Researcher: The target is EthD, an ethyl tert-butyl ether degradation protein from Pseudomonadota: MEKIATGATHDDPTVTFYVIYTGGPDARFDRNWYVDHHLPLVMKSWSKYGLESVAALFRSGEQNGTQVICECNFRDMAAVHAAFDSPEAAAVMADVIHFTELMPQRLRVVPI

The starting binder is a nanobody, numbered sequentially rather than by an antibody scheme: EVQLVESGGGLVQAGGSLRLSCVASGITVETRFLAWYRQPPGNERDWVATIFGDNTRYADSVKGRFTVSRDNAKNTLYLQMNSLEPEDTATYYCWDWQRDIWGQGTLVTVSS

How does it sit?

Modeller: Every structure and binding effect here is computed, not measured. In CDR3, W97 lies against target V19, F84, M93 and R106, hydrogen-bonding to R106 and the P104 backbone. Binder W95, Q98 and D100 also meet target R106, while binder R32 and R99 form salt bridges with target D85. Binder F33, W47 and F52 cover the hydrophobic surface around target M93 and M103.

Researcher: Call the best design so far the baseline. True or false: R32M/Q98M/D100Q would cost it some binding.

Modeller: True, predicted binding falls sharply, so the baseline stays. R32M removes a salt bridge to target D85, and D100Q removes a negative charge beside target R106. Lost charge pairing may matter, but the candidate has no reliable pose to show it.

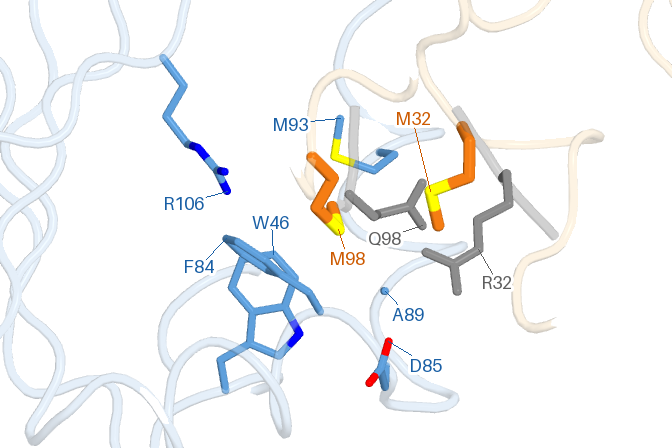
Q98M and R32M near target F84, D85 and R106, with old side chains gray, new ones orange and target residues blue. In every panel, a dashed line is a polar contact in that particular model; the discussion ignores those that don't recur across predictions.

Researcher: Would R32S/W97F be worth keeping for binding?

Modeller: No, predicted binding declines steeply. Serine cannot form the salt bridge to target D85, and phenylalanine lacks the ring NH that lets tryptophan bond to the target's P104 backbone. Either loss could contribute; the new placement is uncertain.

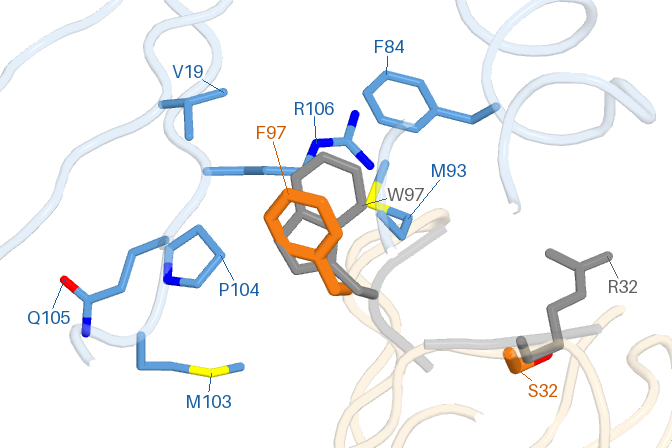
W97F and R32S, with target V19, F84, M93, P104 and R106.

Researcher: Rate W95L/W97F/Q98D: helps, hurts, or neutral?

Modeller: It hurts badly in the prediction, leaving no dependable pose. Both tryptophans that lay against target R106 shrink, and a negative charge replaces the glutamine touching target F84. That probably suits this largely hydrophobic patch poorly.

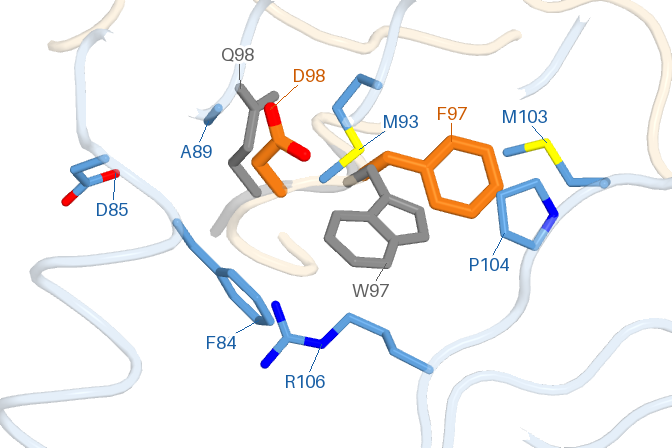
W97F and Q98D laid onto the earlier design's pose, near target F84, M93 and R106.

Researcher: Is the binder worse after F33Y/R57M?

Modeller: No, it is predicted to bind better, and this becomes the baseline. Y33 keeps the contacts with target M93, M103 and P104. M57 still touches target E101 but gives up arginine's hydrogen bond to the T100 backbone, and binder W97 loses target V19. These contacts don't explain the gain.

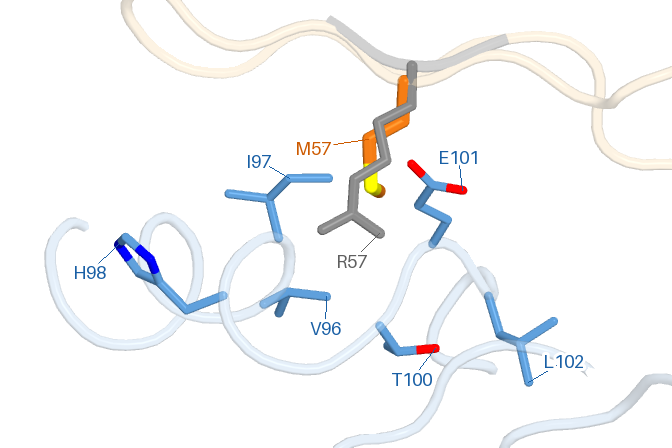
R57M beside target T100, E101 and L102.

Researcher: Does R32E/G53M/Q98F show enhanced affinity over the baseline?

Modeller: No, predicted affinity is comparable, so it isn't kept. F98 trades glutamine's hydrogen bond to the target's F84 backbone for added packing against W46, A89 and M93. The salt bridge from position 32 goes, and neither E32 nor M53 steadily touches the target. Gains and losses may cancel.

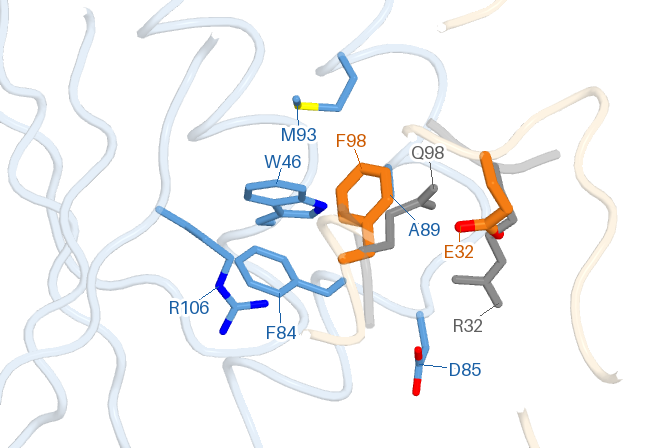
Q98F and R32E, with target W46, F84, D85, A89 and M93.

Researcher: True or false: R32E/F52W/R99H changes binding very little.

Modeller: False; modelled binding deteriorates greatly, with no clear placement. Both arginines that paired with target D85 are gone, and a bulkier ring replaces F52, which rested on target A90, M93 and A94. Lost charge pairing and crowding are both plausible causes.

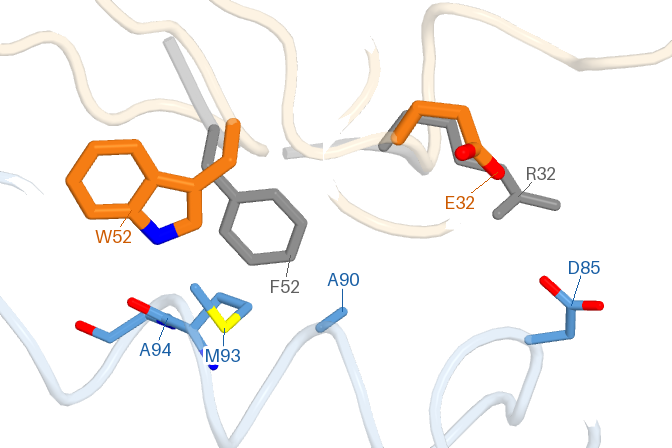
F52W and R32E near target D85, A90, M93 and A94.

Researcher: If N55I/W95E/D100Y were adopted, would it be worth keeping?

Modeller: No, expected binding drops far below the baseline. N55 only grazed target I97, but W95 covered target M103 and R106, and D100 also met that arginine. Losing the broad tryptophan face may be costly, though no trustworthy pose confirms it.

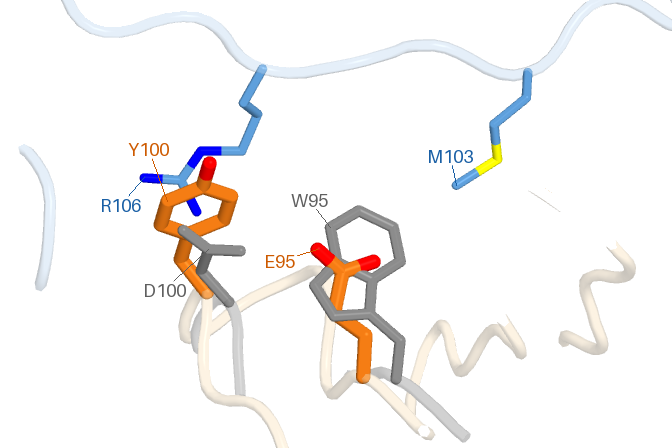
W95E and D100Y beside target M103 and R106.

Researcher: Does Y33L/N55D/M57R help, hurt, or make no difference?

Modeller: It is predicted to be neutral, and the baseline stands. R57 hydrogen-bonds to the backbone of target T100, E101 and L102, and D55 meets target I97. However, L33 loses target M93, and binder F52 exchanges target A90 and A94 for V96. The altered packing may offset the new bonds.

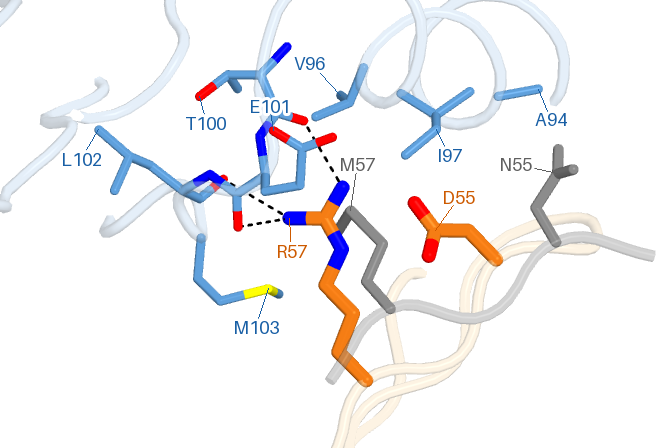
M57R and N55D, with target I97, T100, E101 and L102.

Researcher: Is G53M/Q98F a worse binder than the baseline?

Modeller: Yes, it is predicted to bind worse. M53 finds no stable partner. F98 touches target F84, A89 and M93, but misses W46 and lacks glutamine's bond to the F84 backbone. The same pair with R32E held level, which suggests glutamate at 32 helps in this setting, even without touching the target.

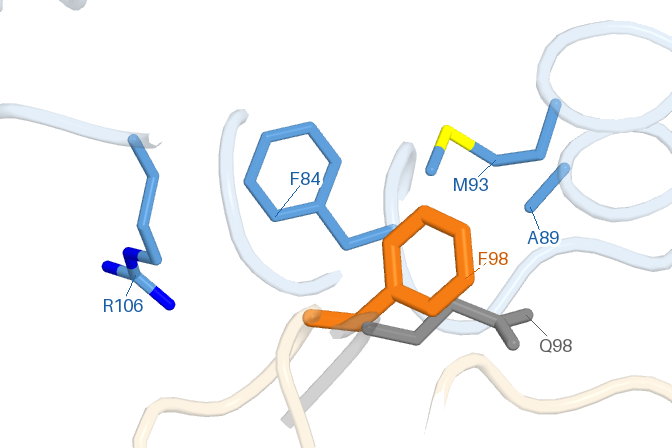
Q98F among target F84, A89, M93 and R106.

Researcher: Does R32E/T50F/Q98F enhance affinity?

Modeller: Yes, predicted affinity is greatly enhanced, and all three replacements enter the baseline. T50 only brushed target M103, whereas F50 lies against M93, M103 and P104. F98 fits against target W46, F84, A89 and M93, while E32 gives up the salt bridge. Binder Y33 loses target M103 and P104, but binder Y37 and M57 gain M103.

Filling the hydrophobic space at 50 probably matters. Still, the earlier candidate with R32E/Q98F also carried G53M, so T50F isn't cleanly isolated.

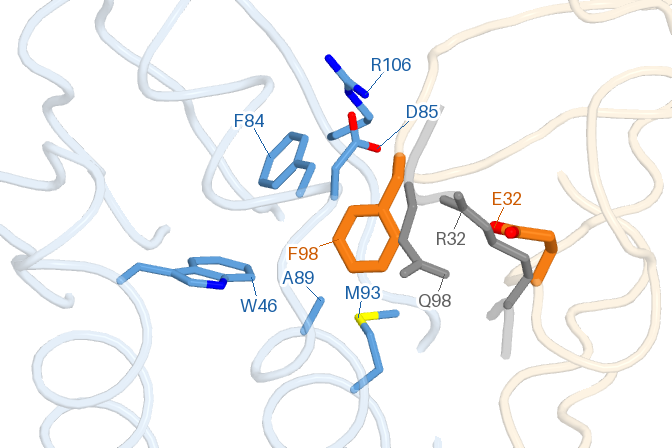
Q98F and R32E near target W46, F84, D85 and M93.

Researcher: True or false: Y33H/A35G/F50Y would cost some binding.

Modeller: True, the predicted loss is large. Y50 keeps target M103 but loses M93 and P104, and G35 loses alanine's faint touch on target M103. H33 holds target M93 and adds A90. A hydroxyl at 50 may sit badly on this nonpolar surface, though the other replacements could contribute.

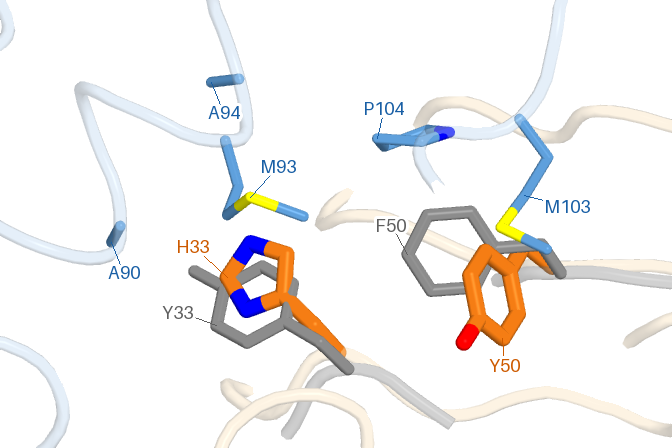
F50Y and Y33H, with target A90, M93, M103 and P104.

Researcher: Would Y33Q/F50L/F98Y be worth adopting?

Modeller: Yes, computed binding improves, making this the baseline. Y98 keeps phenylalanine's packing and adds a hydrogen bond to the target's A89 backbone, so this hydroxyl appears to have a partner. Q33 still meets target M93, while L50 retains only target P104. Binder F52 gains target M93 and A94, although binder M57 and W95 lose M103. The new bond is a plausible contributor, but the gain belongs to the three together.

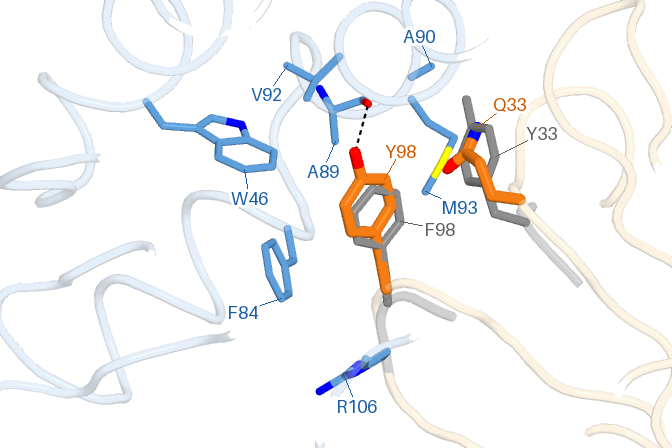
F98Y and Y33Q among target W46, F84, A89 and M93.

Researcher: How would you rate T31Q/M57I/Y98E?

Modeller: It hurts predicted binding severely, and the pose becomes uncertain. T31 hardly reached target A90, and M57 lay along target E101 and L102. Y98E puts a charge where a ring met target W46 and F84, which looks the likeliest problem.

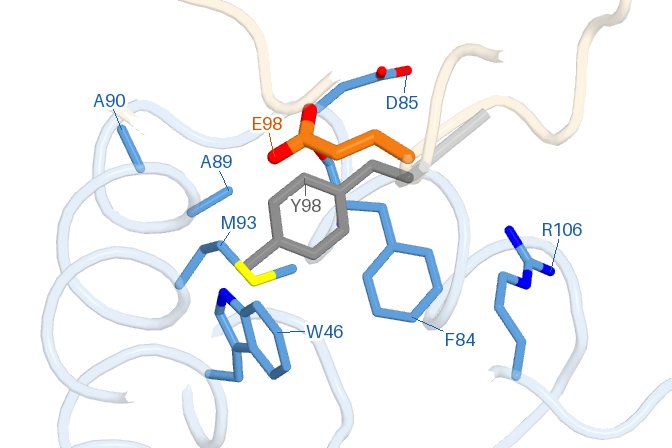
Y98E laid onto the earlier design's pose, near target W46, F84, A89 and M93.

Researcher: Does F52L/R99S leave the binder worse than the baseline?

Modeller: Yes, far worse by prediction. It removes the ring against target M93, A94 and I97, along with the remaining salt bridge to target D85. No convincing pose emerges, and the two effects can't be separated.

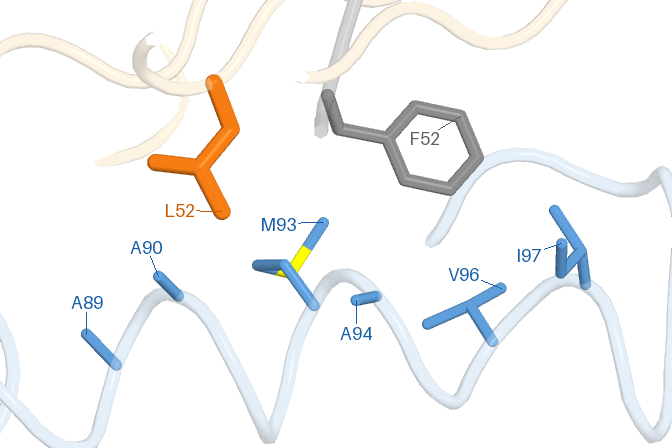
F52L beside target M93, A94 and I97.

Researcher: Is affinity enhanced with Q33E/L50Y/R99K?

Modeller: No, modelled affinity is much diminished, without a settled pose. E33 would bring charge beside target M93, and Y50 a larger, hydroxyl-bearing ring beside target P104. Lysine stays positive but may not reproduce arginine's geometry at target D85.

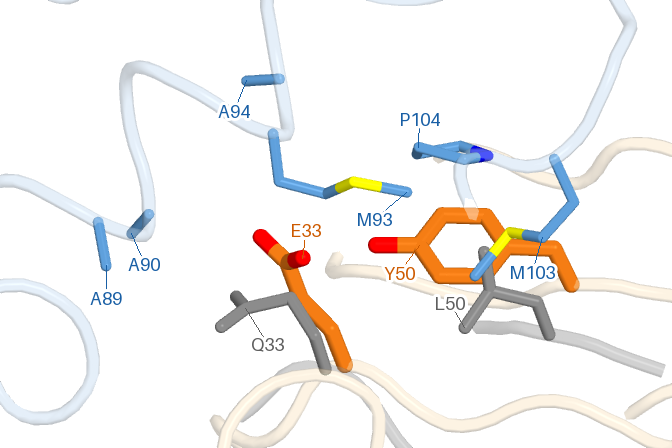
L50Y and Q33E, with target M93, M103 and P104.

Researcher: True or false: T31S/Y98W/D100S makes little difference to binding.

Modeller: False; predicted binding deteriorates sharply. Tryptophan lacks the hydroxyl for the target's A89 backbone and may be too wide, while S100 removes the charge beside target R106. T31 had little contact to lose. With the placement unresolved, these remain inferences.

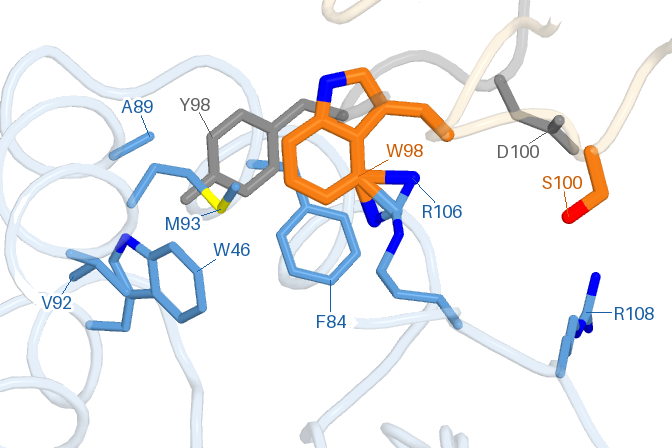
Y98W and D100S near target W46, F84, A89 and R106.

Researcher: True or false: T31F/F52A/D100G would weaken binding.

Modeller: True, a heavy loss is predicted, with no secure pose. A52 strips away the ring against target M93, A94 and I97, and G100 removes the side chain against target R106. Added bulk at 31 apparently doesn't compensate.

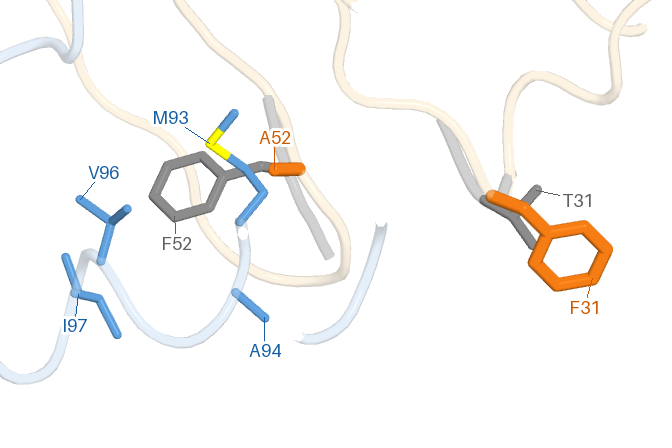
F52A and T31F laid onto the earlier design's pose, near target M93, A94 and I97.

Researcher: Which design comes out best overall?

Modeller: The one carrying R32E/F33Q/T50L/R57M/Q98Y. Its interface is confidently modelled, and it is predicted to bind far better than the start: EVQLVESGGGLVQAGGSLRLSCVASGITVETEQLAWYRQPPGNERDWVALIFGDNTMYADSVKGRFTVSRDNAKNTLYLQMNSLEPEDTATYYCWDWYRDIWGQGTLVTVSS

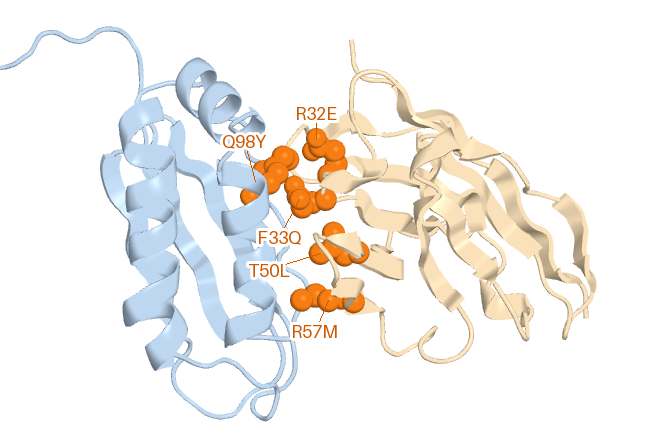
The whole final complex, with the target pale blue, the binder pale orange and side chains that differ from the start as orange spheres.

Researcher: What does this target want from a binder?

Modeller: The predictions favor hydrophobic packing with well-placed polar partners. At binder 98, that means tyrosine against target W46, F84, A89 and M93, bonded to the A89 backbone. Phenylalanine also fits, though its outcome depends on the accompanying replacements. At binder 50, they favor leucine or phenylalanine near target P104.

They also favor keeping W97 against target M93 and P104, W95 and D100 beside target R106, F52 on the target's helix at M93 to I97, and R99 paired with target D85. The salt bridge from binder 32 is dispensable, and positions 33 and 57 accept more than one kind of side chain.

The predictions argue against shrinking the binder's W95, W97 or F52, enlarging F52, replacing R99 or D100, putting tyrosine at 50, or putting an acid or tryptophan at 98. Each of those came with other replacements, so the warnings are firmest for the combinations described.